Researcher: The target is a protein from Actinomycetes annotated as polyketide cyclase / dehydrase and lipid transport.

Target sequence: MTALDLADDTFVVAPPKVLAKRLGEQAFWRKCWPQVSLDSYQDRGLEGRRWYVNGEVTGSAELWLEPYGDGTVVHLFLRADPAPDKAKPRTVDKLRKRYTIALKDAVVGLKLELEAGRPPGVGRKG

Starting minibinder: SRKALLRLLYRLKELDEDVFEQYFELFQFIAEDDDEDDEDAFELLREVVAKHYAPVARARRARQ

Backbone model:
Amino acid sequence: MTALDLADDTFVVAPPKVLAKRLGEQAFWRKCWPQVSLDSYQDRGLEGRRWYVNGEVTGSAELWLEPYGDGTVVHLFLRADPAPDKAKPRTVDKLRKRYTIALKDAVVGLKLELEAGRPPGVGRKG
Amino acid sequence: SRKALLRLLYRLKELDEDVFEQYFELFQFIAEDDDEDDEDAFELLREVVAKHYAPVARARRARQ
């Protein structure tokens, strides 16, 4: 079991296609977890995606999109370890809490954006 | 503090129970660890919840 082994499950009133696009964007992950890079190694389309994670922690992340009612349950997972010199229990606990909070923050931010009812066809960049 | 965060969470519950449940689960996750470093995590969570409070209230009004 990796030192960080976290999951987030968030329901979003949006179709899987929209979520797959947004959660596949590097900009989302740079904002969510700026201390790591995510390198996609498996694109499962509307079902989700898998990444290798490198940086402050090293391991893998996974997205699974579960259609549910009028929306989608977004399942996100991180399984990673810090460098050995950062693997002390207190340091690991701080990392786990920070990564967990950041992930929920980013996904709820996306949820609120998509559910705000933006008018169809109104784009900022045309 | 933990008390201020709980008050904010229960006010959030009045606006959107789904979003409340997401953050309350995270509060419980942090609270399970009886470590003095928990105060940094609770403050970080409070900042996140406070950031989303206005958007949640706005979204609720749009549904009414």

The structures and effects on binding are all predictions and may be mistaken.

The first mutant is Q22A, in the binder's second helix. What does it do?

Modeller: Q22 hydrogen-bonds to target K104 and rests against it. Predicted binding is weaker than for the starting design, our reference. Alanine still touches K104 but lacks the amide, so the lost hydrogen bond is the likely cost.

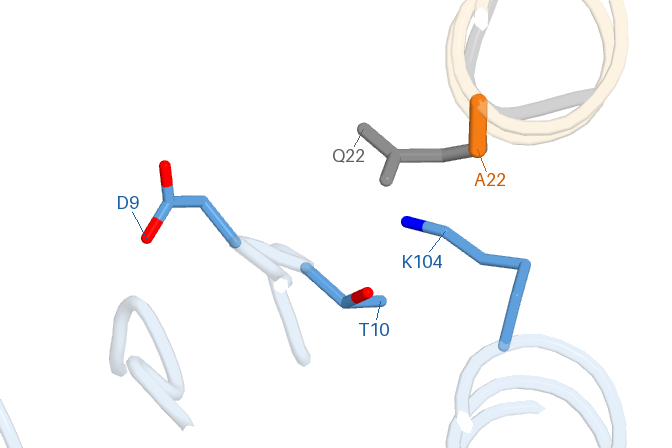
Q22A near target D9, T10 and K104, with the old side chain gray, the new one orange and target residues blue. In every panel, a dashed line is a polar contact in that particular model; some don't hold up in repeat predictions, and the text doesn't count them.

Researcher: What about L26V, one turn along?

Modeller: L26 lies against target T100, I101 and K104. The edit is predicted to stabilize the complex and enters the reference. Valine keeps I101 and K104, while binder Q22 now also reaches target V108. A shorter hydrophobic side chain may let the helix settle more snugly.

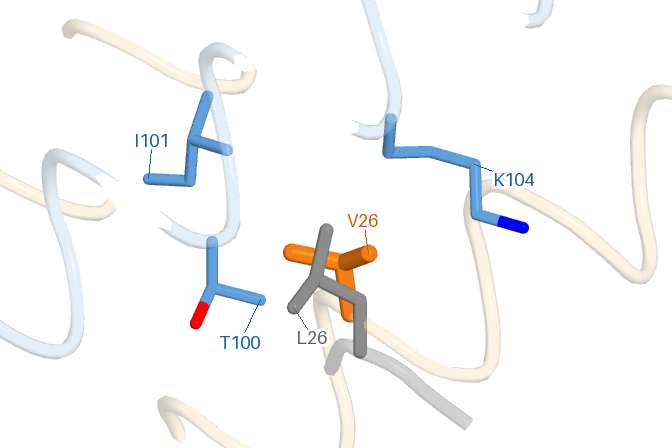
L26V beside target T100, I101 and K104.

Researcher: And Y23E, D40S and L44F together?

Modeller: Y23 covers target K104 and V108. In the third helix, D40 grazes target K94 and L44 contacts I101. Predicted affinity decreases sharply, with no reliable placement of the binder. Swapping an aromatic ring for a charge beside nonpolar V108 could be costly, but the edits cannot be separated.

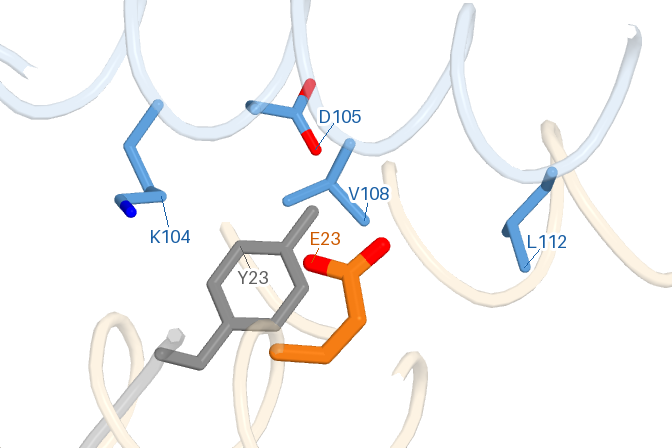
Y23E with target K104, D105, V108 and L112.

Researcher: How does a mutant with Q22E, R46P and H52T fare?

Modeller: Q22 engages target K104 and V108, and R46 has no lasting partner. H52 hydrogen-bonds to target D105, including its backbone, and touches L112. The set is predicted to destabilize the complex greatly, leaving its arrangement uncertain. Proline may disrupt the third helix, though that edit is not isolated.

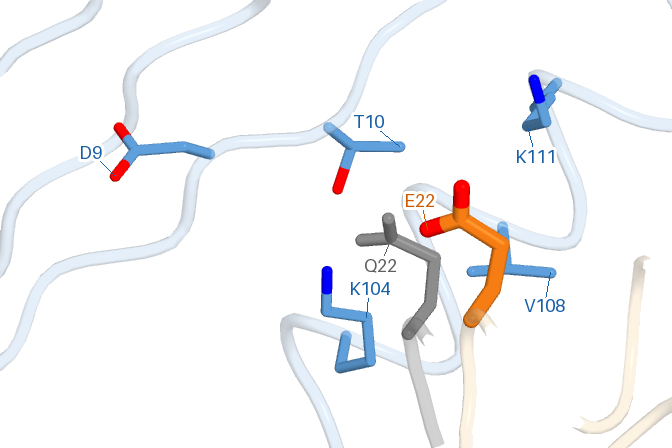
Q22E with target D9, T10, K104, V108 and K111.

Researcher: Suppose we combine D18Q, E25D and K51Q.

Modeller: D18 forms a salt bridge with target K111, K51 forms one with target D105, and E25 only brushes K104. Predicted binding is far weaker, and no trustworthy pose emerges. Neutralizing both bridging residues is a plausible cause, with each one's share unknown.

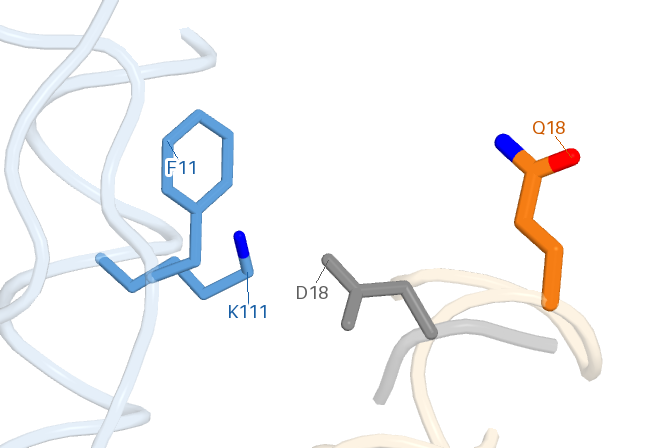
D18Q near target F11 and K111.

Researcher: What happens with V26Y, K51H and V56F?

Modeller: V26 sits against target I101 and K104, K51 pairs with D105, and V56 meets L112. There is a large decrease in predicted affinity, without a dependable binding geometry. Aromatic rings may crowd the valine sites, and histidine is a poor substitute for lysine's charge. Any of these could contribute.

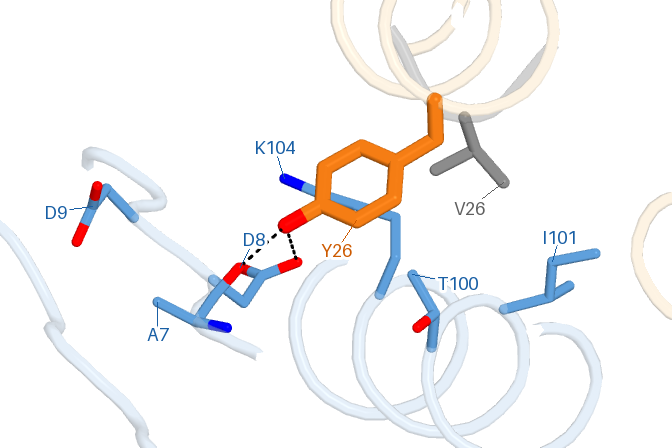
V26Y with target A7, D8, D9, T100, I101 and K104.

Researcher: Does R63I, near the binder's C-terminus, matter?

Modeller: R63 has no persistent contact with the target. Predicted binding is essentially unchanged, so the reference stays. Isoleucine just skims target R124, apparently too peripheral a contact to help.

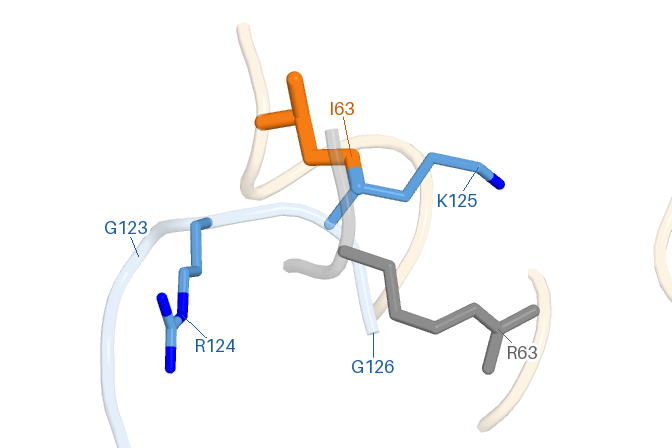
R63I near target G123, R124, K125 and G126, with the old binder superimposed on the new pose.

Researcher: And L44E?

Modeller: L44 leans on target I101. The complex is predicted to be about as stable as before, and the edit is not kept. Glutamate still touches I101, perhaps through its methylene groups, while nearby target R98 may make the charge tolerable.

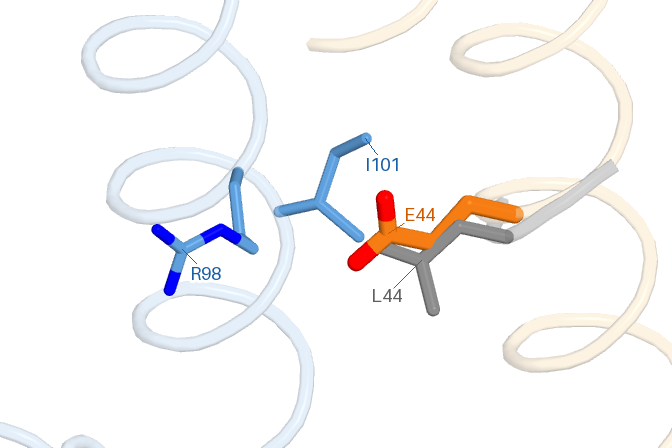
L44E beside target R98 and I101.

Researcher: What do I30L, A62M and R63Y do together?

Modeller: I30, in the second helix, contacts target K97 and I101, while A62 and R63 have no steady partners. Predicted affinity holds level, leaving the reference as it is. Leucine preserves the contacts of I30, and methionine finds none. Tyrosine hydrogen-bonds to the backbone of target R118 and lies against P120, with no evident net benefit.

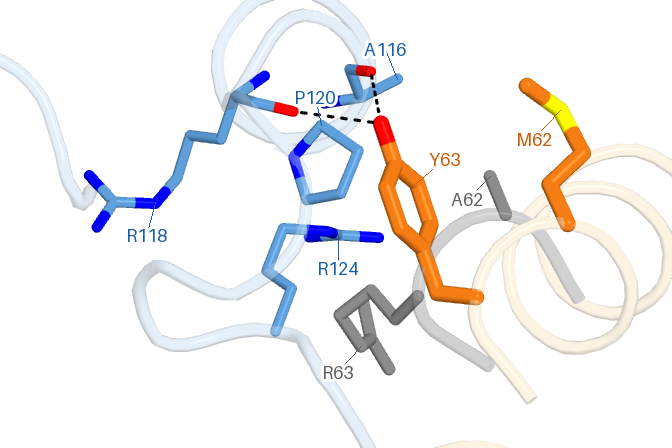
R63Y and A62M with target A116, R118, P120 and R124.

Researcher: What about D38L, early in the third helix?

Modeller: D38 rests against target K97 and forms a salt bridge with it, but also sits near the like charge of target D93. The edit is predicted to destabilize the complex severely, and the binder has no convincing placement. Leucine would remove that repulsion, yet offers K97 no polar partner, which probably matters more.

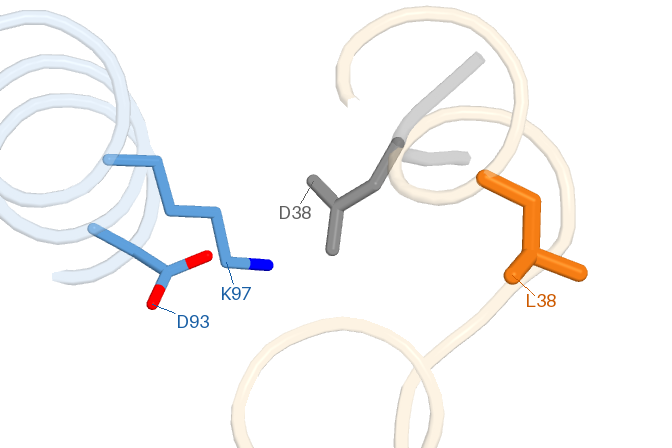
D38L near target D93 and K97, with the mutant superimposed on the earlier design's pose.

Researcher: How about pairing E25Q with H52T?

Modeller: E25 grazes target K104, while H52 hydrogen-bonds to D105 and touches L112. Predicted binding is stronger, and both edits join the reference. Q25 still grazes K104, and T52 only brushes D105 and L112. Binder Y23 gains a hydrogen bond to D105, while K51 loses its salt bridge there. These exchanges do not clearly explain the gain. They do show that H52T can be accommodated, casting suspicion on Q22E or R46P in the earlier mutant.

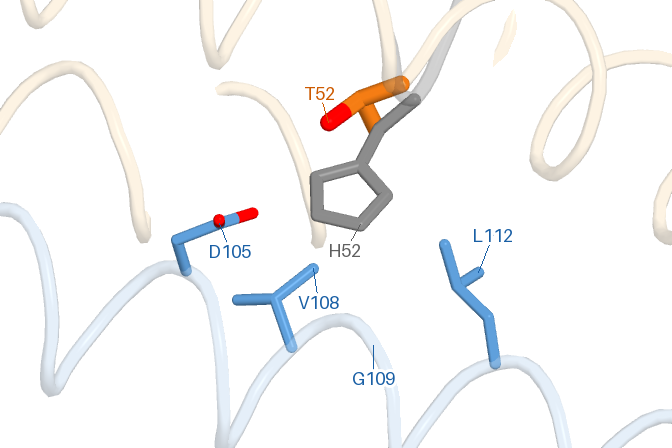
H52T with target D105, V108, G109 and L112.

Researcher: And F29I with E36Q?

Modeller: F29, in the second helix, spans target R96, K97 and T100. E36, opening the third, forms a salt bridge with target R90. Predicted affinity hardly moves, and neither edit is retained. I29 merely skims T100 and Q36 skims D93, suggesting that the original contacts are dispensable here.

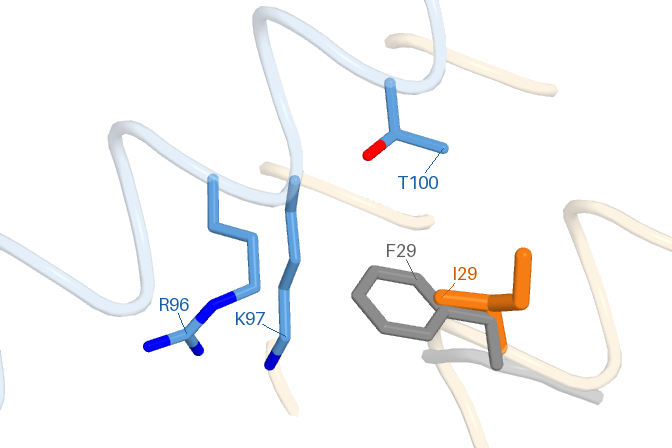
F29I beside target R96, K97 and T100.

Researcher: What comes of Y23F, D38N and P55Q?

Modeller: Y23 lies across target K104, D105 and V108, hydrogen-bonding to D105. D38 bridges to target K94 and K97 close to D93, and P55, in the third helix, scarcely reaches L112. Predicted affinity increases, making this mutant the reference. F23 keeps the packing without the hydroxyl, N38 hydrogen-bonds to K97, and Q55 settles against L112. Binder K51 regains its bridge to D105, while I30 loses contact with K97. Asparagine may satisfy K97 without repelling D93, and removing proline may steady the helix, but no single edit can take the credit.

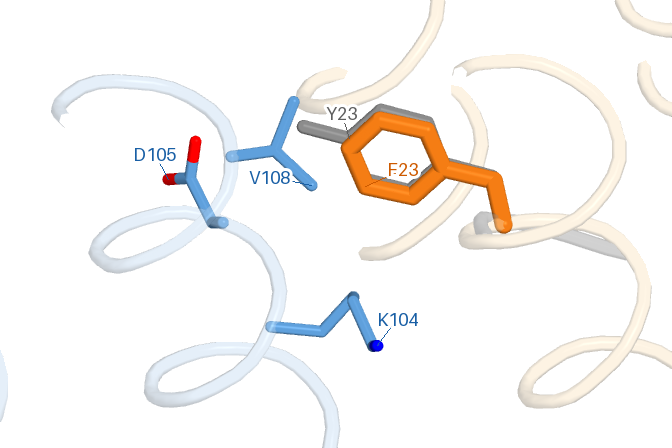
Y23F with target K104, D105 and V108.

Researcher: Does E36D make a difference?

Modeller: E36 pairs with target R90. Predicted binding stays much the same, as aspartate makes the same salt bridge with a shorter reach. The reference keeps glutamate.

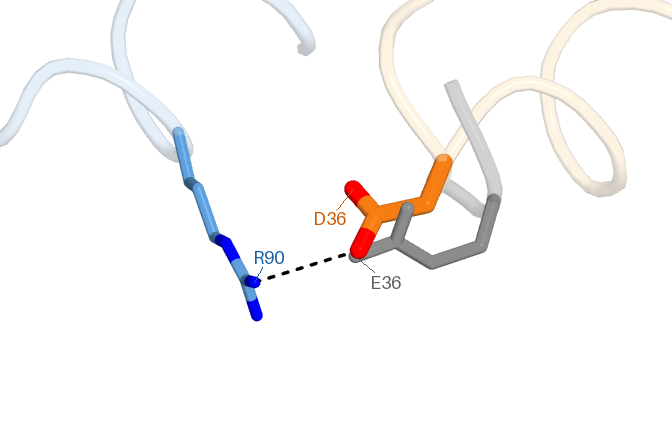
E36D beside target R90.

Researcher: What about D40Q, L45E and V56L, all in the third helix?

Modeller: D40 brushes target K94, L45 contacts I101, and V56 contacts L112. No appreciable change in stability is predicted, so these edits are left behind. Each new residue keeps the same partner, which suggests some latitude at these sites.

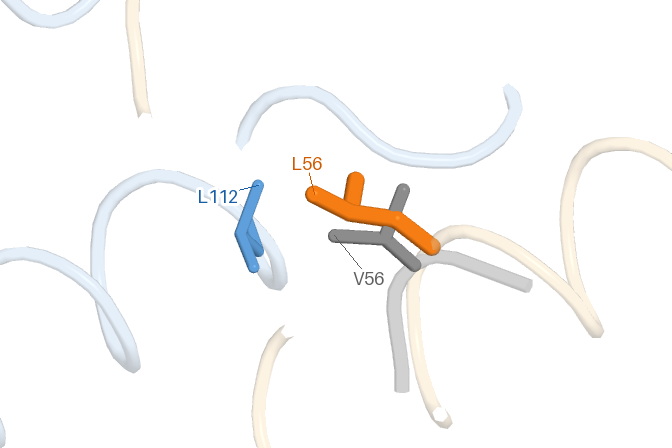
V56L beside target L112.

Researcher: And E36G?

Modeller: This removes the side chain that bridges to target R90. Predicted affinity is about the same, and the reference stands. Glycine makes no lasting contact, so that bridge seems optional, perhaps because binder D37 can also pair with R90.

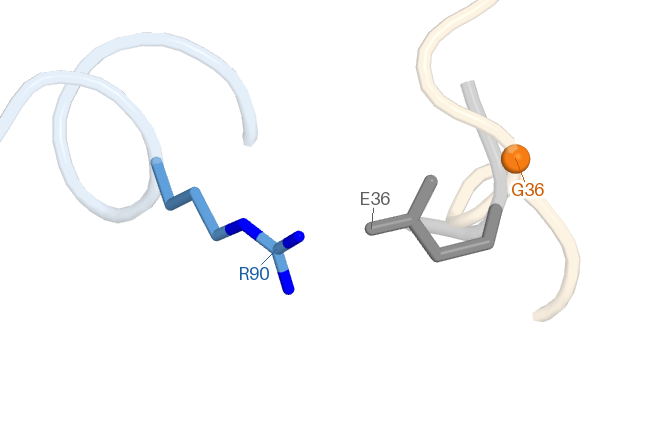
E36G near target R90.

Researcher: What does N38W do?

Modeller: N38 hydrogen-bonds to target K97. With tryptophan, predicted binding is weaker, so asparagine stays. The ring only grazes K97, and binder V26 loses its contact with target I101. As with leucine, the loss of a compact polar partner for K97 is a likely cause, and the bulk may also shift the binder.

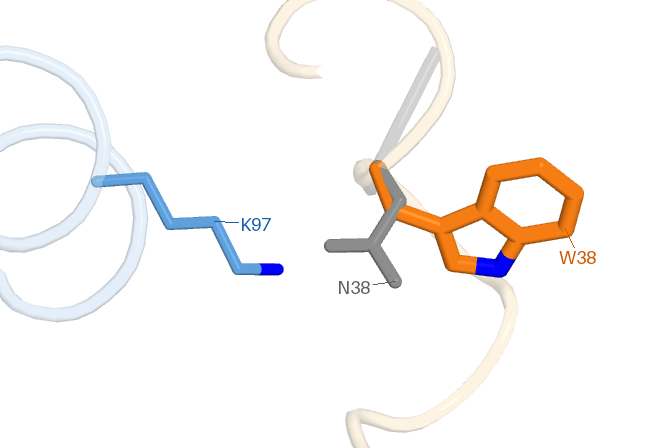
N38W beside target K97.

Researcher: Which design comes out best overall?

Modeller: The one carrying Y23F, E25Q, L26V, D38N, H52T and P55Q. Its predicted binding is far stronger than at the start, and its interface is modelled with confidence.

Final sequence: SRKALLRLLYRLKELDEDVFEQFFQVFQFIAEDDDEDNEDAFELLREVVAKTYAQVARARRARQ

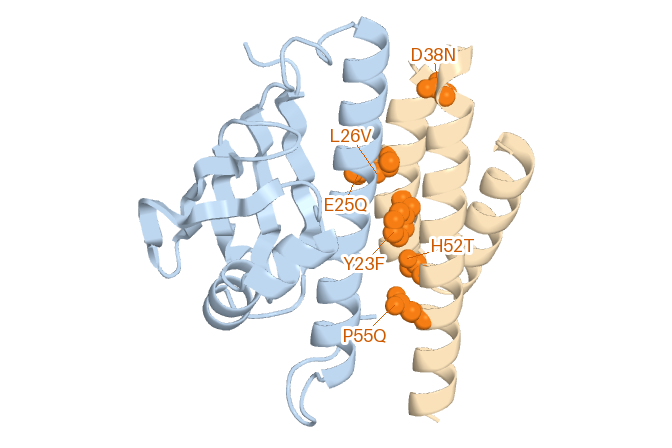
The final complex, with the target pale blue, the binder pale orange and side chains that differ from the start as orange spheres.

Researcher: So what does this target want from a binder?

Modeller: The predictions favor two helices lying along the target's helical stretch from R90 to L112, combining nonpolar packing with polar partners for its lysines. The clearest preferences on the binder come from single edits: glutamine over alanine at 22 for target K104, compact valine over leucine at 26 against I101, and a small polar residue, aspartate or asparagine, at 38 for K97.

With less direct support, they favor an aromatic ring at 23 over target V108, an acid at 18 for K111, and lysine at 51 for D105. Binder I30 adds packing on target I101, and Q55 and V56 cover L112. Positions 29, 36, 44, 45 and 63 appear more forgiving.

They disfavor large hydrophobic residues at 38 and losing the hydrogen bond at 22. A charge at 23, bulky rings at 26 or 56, proline at 46, and neutralizing 18 and 51 together also warrant caution, though these appear only in combined mutants.